# Nanobody changes against a DUF1507 family protein

The target is a DUF1507 family protein from Bacillaceae.

Target sequence: MEEANVGIKARALNLLRNEANKIEYLLIVQKEKMEVPTRPMYEEILNTHIFGLSKTIDFVIRLKLVSESEGKEILLELERKLYKHINVS

Starting nanobody, numbered sequentially along the chain: QVQLVESGGGLVQAGGSLRLSCAASGRTISINYMGWFRQAQGKEREFVATINWFLGKTYYTNSVKGRFTISRDDATNTVYLQMNSLKPEDTAIYYCAAVEFAPTSQIRRAGVYEYWGQGTQVTVSS

Backbone model:
């Protein structure tokens, strides 16, 4: 019983991190498709996906499966990963 | 619900500097844009600057470019407006504003912002 509850929180965090990883992958794919990528175009696409992730995280926080700080850390981790891809040239 | 609280306004001589702060609290995780509008006496509220929260992209009205810098602090859900080389025409009530989602083409419109602070007065004397 108690192991199942710990497992649900860990599973929720893993699912949220998987969603964040898909957004990072979207950036990689978009950069590969463009011969001369335009920053505003892929930024708008990322903006939309990041908004969707933030709403999913908010939902999981409201279910009390993760804390606000845990949910925010997922977004911060994604920000750091995206910064790495954008600024490594 | 999101609550916005501004601080840092005041009286300053022309050429001087001020830094405005806007702290957001409540359900802030979905905030997409956060920024500043201003309203001078007898005029309509006008766009000053906004920042895309996650991507960090900044946007400014032309009259403040090079003088004002908007920035954010991820840890505290706070946005700052560093105002340098202030002019008497910068005198206004400055309002913090935030929105959960807006297309980039709409971010300069006050009407798309869902949450507003109560405003902080900035007065620039000659």
């Amino acid at each position: 019983m108690e192991e199942a509850n710990v497992g649900i929180k860990a599973r929720a965090l893993n699912l949220l991190r998987n969603e964040a990883n898909k957004i990072e992958y979207l950036l990689i794919v978009q950069k590969e498709k463009m011969e001369v990528p335009t920053r505003p175009m892929y930024e708008e696409i990322l903006n939309t996906h990041i908004f969707g992730l933030s709403k999913t995280i908010d939902f999981v926080i409201r279910l009390k499966l993760v804390s606000e700080s845990e949910g925010k850390e997922i977004l911060l981790e994604l920000e750091r990963k995206l910064y790495k891809h954008i600024n490594v040239s | 619900q999101v609550q916005l609280v501004e601080s840092g306004g005041g009286l300053v001589q022309a050429g001087g500097s001020l830094r405005l702060s806007c702290a957001a609290s409540g359900r802030t995780i979905s905030i997409n844009y956060m920024g500043w509008f201003r309203q001078a006496q007898g005029k309509e509220r006008e766009f000053v600057a906004t920042i895309n929260w996650f991507l960090g992209k900044t946007y400014y009205t032309n009259s403040v470019k090079g003088r004002f810098t908007i920035s954010r602090d991820d840890a505290t859900n706070t946005v700052y407006l560093q105002m340098n080389s202030l002019k008497p025409e910068d005198t206004a009530i400055y309002y913090c504003a935030a929105v959960e989602f807006a297309p980039t083409s709409q971010i300069r419109r006050a009407g798309v912002y869902e949450y507003w602070g109560q405003g902080t007065q900035v007065t620039v004397s000659s």

All structures and binding effects here are computed and would need confirming by experiment.

## T104I

The predicted affinity for T104I is unaltered, so the starting design remains the baseline. In CDR3, T104 hydrogen-bonds to target E44. Isoleucine has no hydroxyl, but it bonds to E44 through its backbone and rests against target P40, E43 and E44. Binder K57 and Y59 also pick up contacts with E43. The added packing may offset the missing hydroxyl.

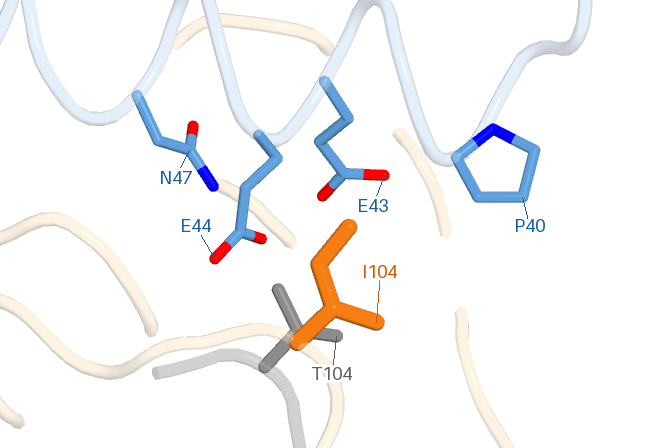
T104I near target P40, E43 and E44, with the old side chain gray, the new one orange and target residues blue. Each close-up shows one of several predicted models, with close polar atoms joined by dashes; only those that persist from model to model count as bonds in the text.

## I29T

With I29T, the binder is expected to bind the target less readily. I29, in CDR1, sits against target I57, D58 and L75, and the threonine mutant cannot be placed with confidence. A smaller, more polar side chain probably covers this partly hydrophobic patch less well.

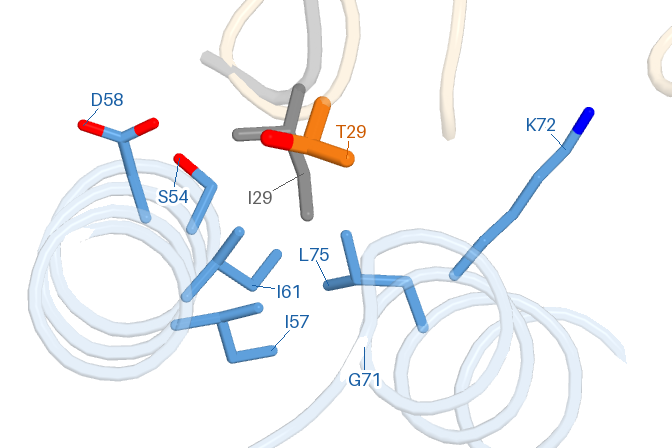
I29T among target I57, D58 and L75.

## F54E

Judged against the baseline, F54E confers greatly diminished predicted binding. The ring of F54, in CDR2, lies on target I50 and L75, while the mutant yields no reliable pose. A likely cause is the negative charge, which lands beside nonpolar side chains and close to target E79.

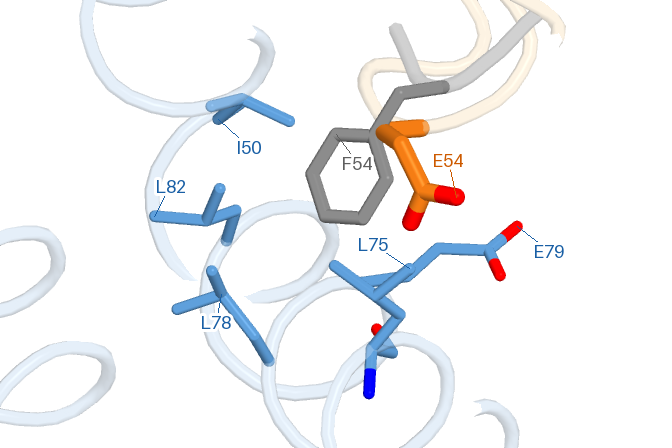
F54E near target I50, L75 and E79.

## N32Q and P103S

Predicted affinity improves with N32Q and P103S, and this mutant becomes the baseline. In CDR1, N32 hydrogen-bonds to target N47; the longer glutamine bonds to that residue's backbone and packs against it. In CDR3, P103 only grazes target E44, whereas serine offers it a hydrogen bond.

Binder Y33 also gains hydrogen bonds to target E43 and N47, and binder N52 gains one to E43. The richer polar network plausibly helps, though neither change can be credited alone.

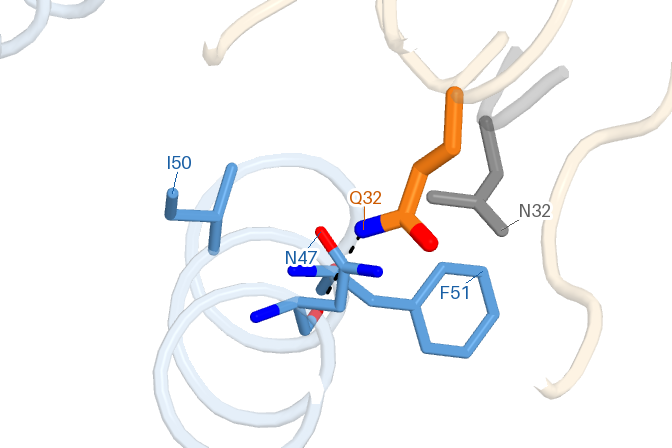
N32Q beside target N47, I50 and F51.

## T104S

Carrying T104S, the binder is predicted to bind as before, and the baseline stays. Serine preserves threonine's side-chain and backbone hydrogen bonds to target E44 but gives up the packing on E43 and E44. Threonine's methyl group appears to contribute little.

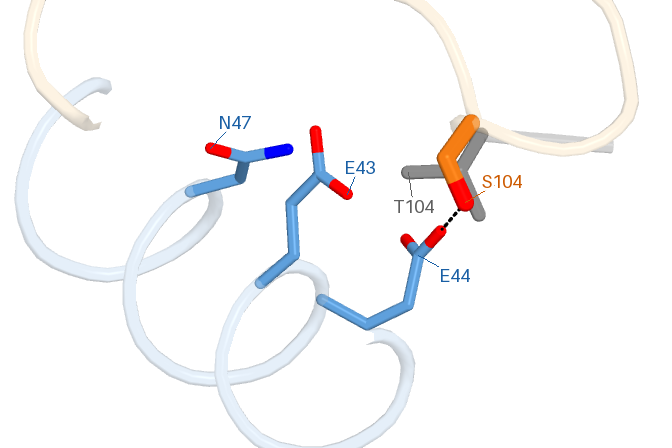
T104S beside target E43, E44 and N47.

## I29E

Relative to the baseline, I29E weakens predicted binding. Isoleucine contacts target I57, D58, K72 and L75. Glutamate keeps only L75 and puts a negative charge near D58. Binder R27 loses contact with target R62, and binder S30 loses its hydrogen bond to target S54. Binder Y59 and E100 gain some packing, apparently too little to make up for the repulsion and the poorer CDR1 fit.

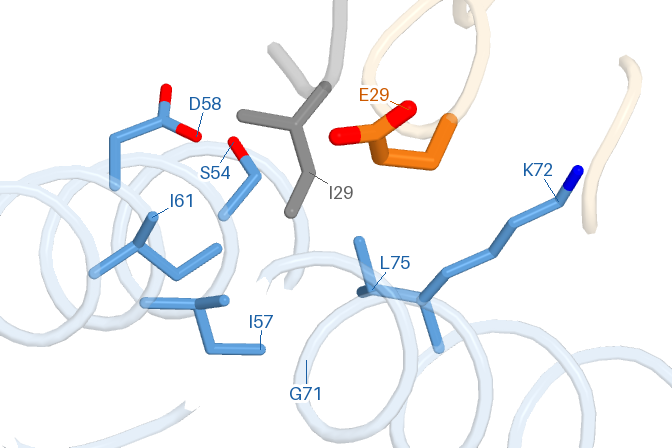
I29E among target I57, D58, K72 and L75.

## K57I and T104Y

Computed affinity is about the same with K57I and T104Y, so neither is kept. In CDR2, K57 rests on target E43, and isoleucine reaches R39 as well. Y104 spreads across target P40, E43 and E44 but lacks threonine's hydrogen bonds to E44. Binder F101 also loses contact with target N47. Gains and losses may cancel, or both positions may simply be tolerant.

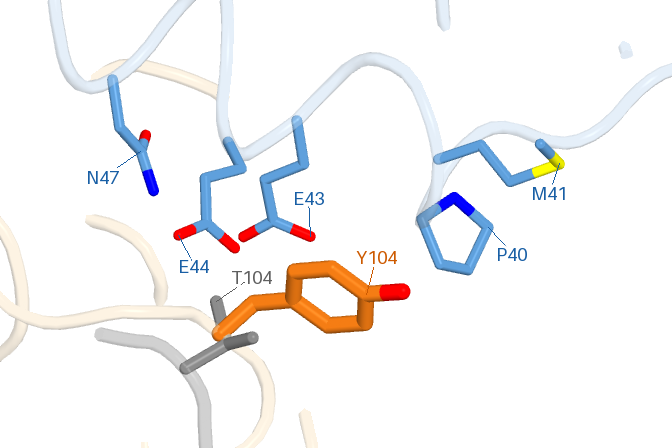
T104Y near target P40, E43 and E44.

## F54I

With F54I, the binder is expected to bind about as readily as the baseline, which stays. Phenylalanine touches target I50, L75 and E79; isoleucine retains I50 and E79. An aromatic ring seems unnecessary here, and a smaller uncharged side chain serves about as well.

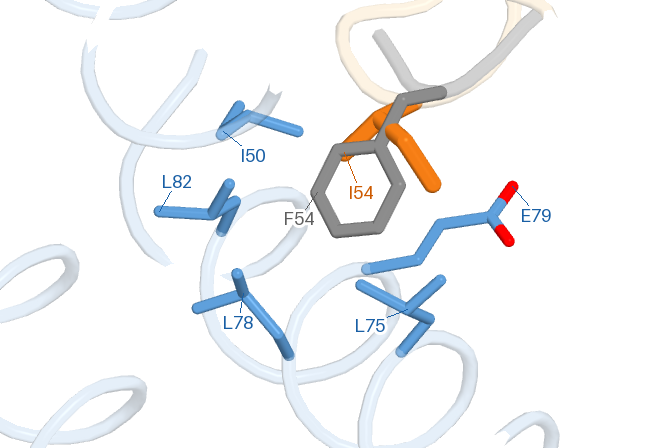
F54I near target I50, L75 and E79.

## R27K

Compared with the baseline, R27K diminishes modelled binding. In CDR1, R27 forms a salt bridge with target D58 and lies against R62 despite their shared charge. Lysine keeps the bridge and packs on D58, but it loses the R62 packing and sits near the positive charges of both target K55 and R62.

Binder I29 and F54 lose contact with target D58 and E79, respectively, while binder L55 gains target L82. Arginine's flat, spread-out charge may suit these positive surroundings better than lysine's compact one.

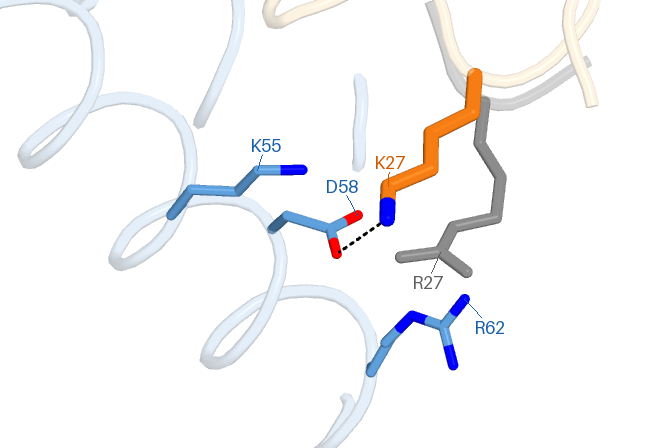
R27K among target K55, D58 and R62.

## N52R

Predicted affinity rises with N52R, which joins the baseline. In CDR2, N52 hydrogen-bonds to target E43 and N47. Arginine keeps the N47 bond and, in place of E43, reaches E79 to form a salt bridge.

Elsewhere, binder I29, Q32 and Y33 lose contacts with target I57, N47 and E43, respectively. The new charge pair could contribute, but these shifts suggest that the binder's overall seating changes too.

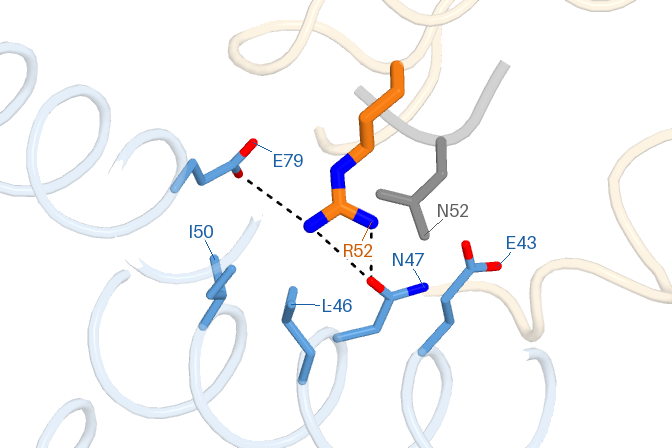
N52R near target E43, N47 and E79.

## I29L

The I29L mutant is predicted to bind the target less readily. Leucine keeps isoleucine's contacts with target D58, K72 and L75 and even adds I57, so the contacts do not explain the drop. Isoleucine's branching close to the backbone, together with its nonpolar bulk, may suit the CDR1 loop.

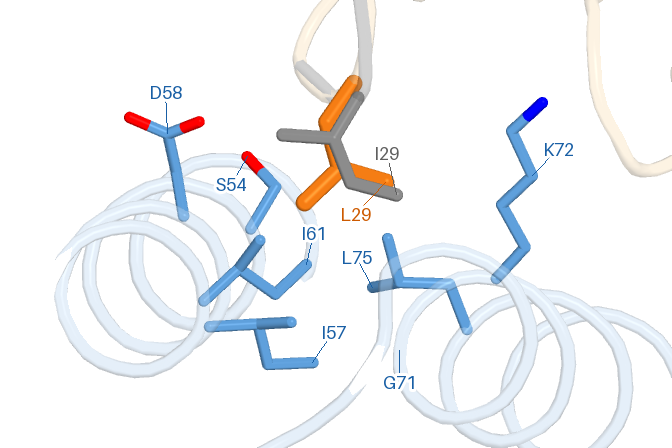
I29L among target I57, D58, K72 and L75.

## R52G

Against the baseline, R52G makes little difference to predicted binding, and R52 stays. Glycine has no lasting target contact, giving up both the N47 hydrogen bond and the E79 salt bridge.

Binder Y33 now bonds to target N47, binder I29 regains target I57, and binder F54 trades target L75 for L46. Binder S103 loses its bond to target E44. Neighboring residues may compensate, and the salt bridge appears dispensable in this setting.

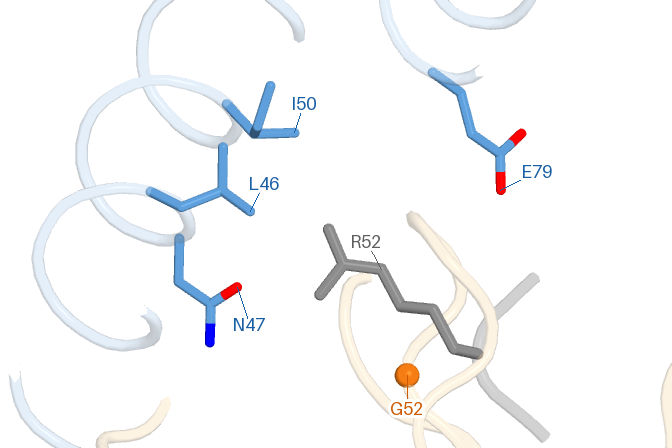
R52G near target N47, I50 and E79.

## F54E and S103M

Computed affinity is severely compromised by F54E with S103M. In this baseline, F54 lies across target K72, L75, L76 and E79, and S103 hydrogen-bonds to target E44. The mutant has no dependable pose. F54E alone caused a similarly large drop earlier, so it may be sufficient here; the effect of methionine is unresolved.

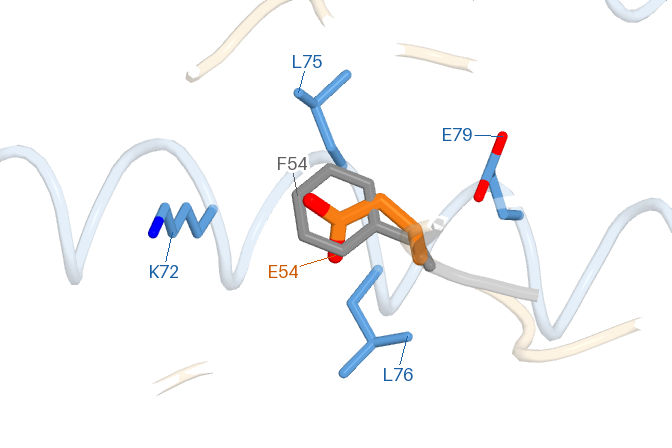
F54E near target K72, L75, L76 and E79.

## F54T

With F54T, the binder is expected to bind much as before, so F54 is retained. Threonine gives up the ring's packing on target K72, L75 and L76, but it still touches E79 and adds a hydrogen bond to it. Since both isoleucine and threonine are tolerated, glutamate's problem is probably its charge rather than the loss of the ring.

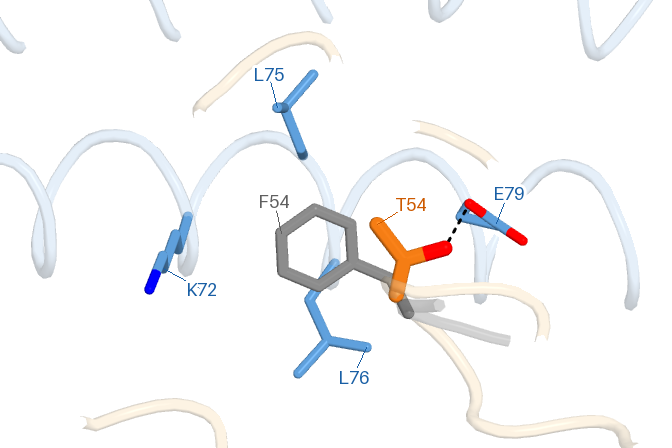
F54T near target K72, L75, L76 and E79.

## I29N

Set against the baseline, I29N sharply reduces predicted binding. Isoleucine packs on target D58, K72 and L75, whereas asparagine only brushes S54, I61, E68, K72 and L75. Its polar amide seems to replace a snug nonpolar fit without finding a hydrogen-bond partner.

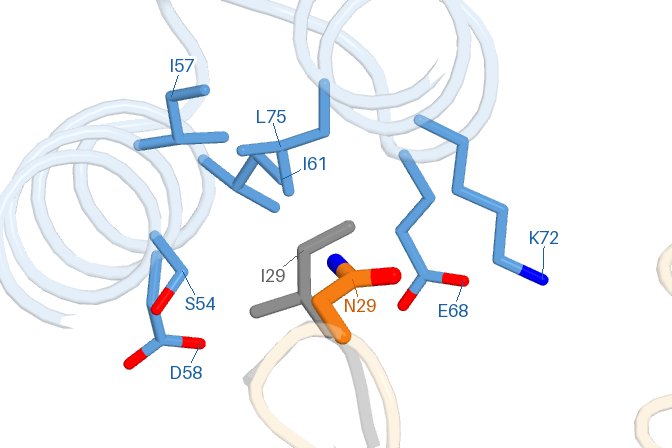
I29N among target D58, I61, K72 and L75.

## L55A

Predicted affinity improves with L55A, making this mutant the baseline. In CDR2, L55 bonds to target E79 through its backbone and rests on Y83. Alanine preserves both contacts and also packs against E79. Binder R52 now reaches target Y83, and binder T104 touches target E43. The smaller side chain may let the loop settle closer to the helix.

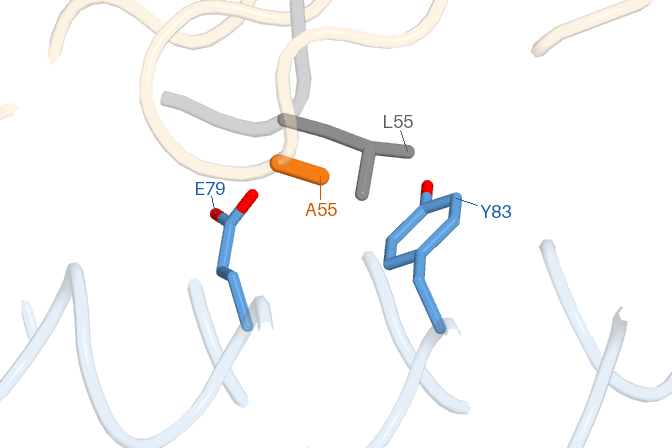
L55A beside target E79 and Y83.

## R52N

After R52N, the binder is predicted to bind far less readily. R52 hydrogen-bonds to target N47, pairs with E79 and packs on Y83, while the asparagine mutant cannot be modelled in a convincing pose.

Asparagine was workable in earlier designs and glycine was tolerated, both alongside L55. The arrangement with A55 may therefore depend more on arginine's reach, though no other replacement tests that idea.

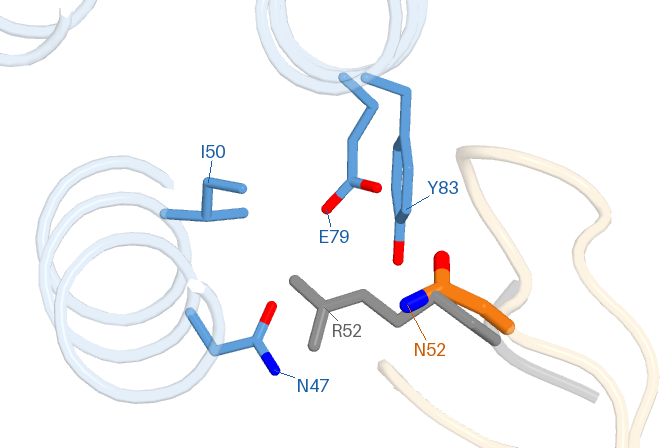
R52N near target N47, E79 and Y83.

## The resulting design

The best design carries N32Q, P103S, N52R and L55A. Its predicted binding is far better than that of the starting nanobody, with moderate confidence in the modelled interface.

Final sequence: QVQLVESGGGLVQAGGSLRLSCAASGRTISIQYMGWFRQAQGKEREFVATIRWFAGKTYYTNSVKGRFTISRDDATNTVYLQMNSLKPEDTAIYYCAAVEFASTSQIRRAGVYEYWGQGTQVTVSS

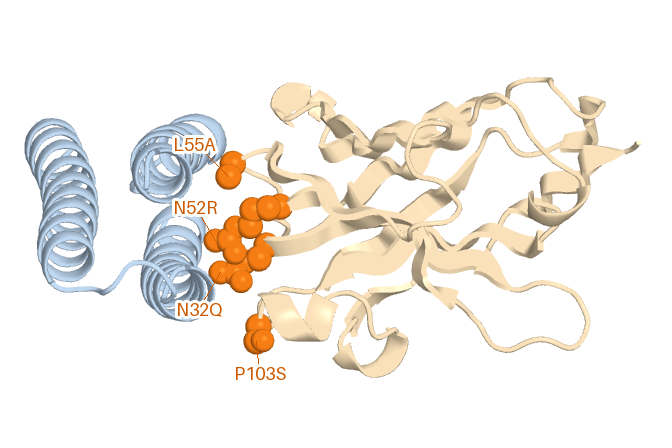
The whole final complex, with the target pale blue, the binder pale orange and side chains that differ from the start as orange spheres.

## What the predictions favor

The target presents a helical face with nonpolar patches among charged residues. In CDR1, the predictions favor isoleucine at binder position 29, against target D58, I61, K72 and L75, and arginine at 27, paired with target D58. Binder S30 and Q32 supply hydrogen bonds to target S54 and the N47 backbone. Q32 is favored together with S103, although S103 has no steady contact in the final model.

In CDR2, the favored combination is a long, positive R52 spanning target N47, E79 and Y83, with a small A55 close to the helix. Position 54 accepts uncharged phenylalanine, isoleucine or threonine.

In CDR3, E100 pairs with target K55 and F101 covers target N47, T48 and F51, though neither was varied. Position 104 tolerates varied side chains.

The predictions argue against negative charge at binder positions 29 and 54, near target D58 and E79. They also disfavor polar residues or even leucine at 29, lysine at 27, and a return to asparagine at 52 once A55 is present.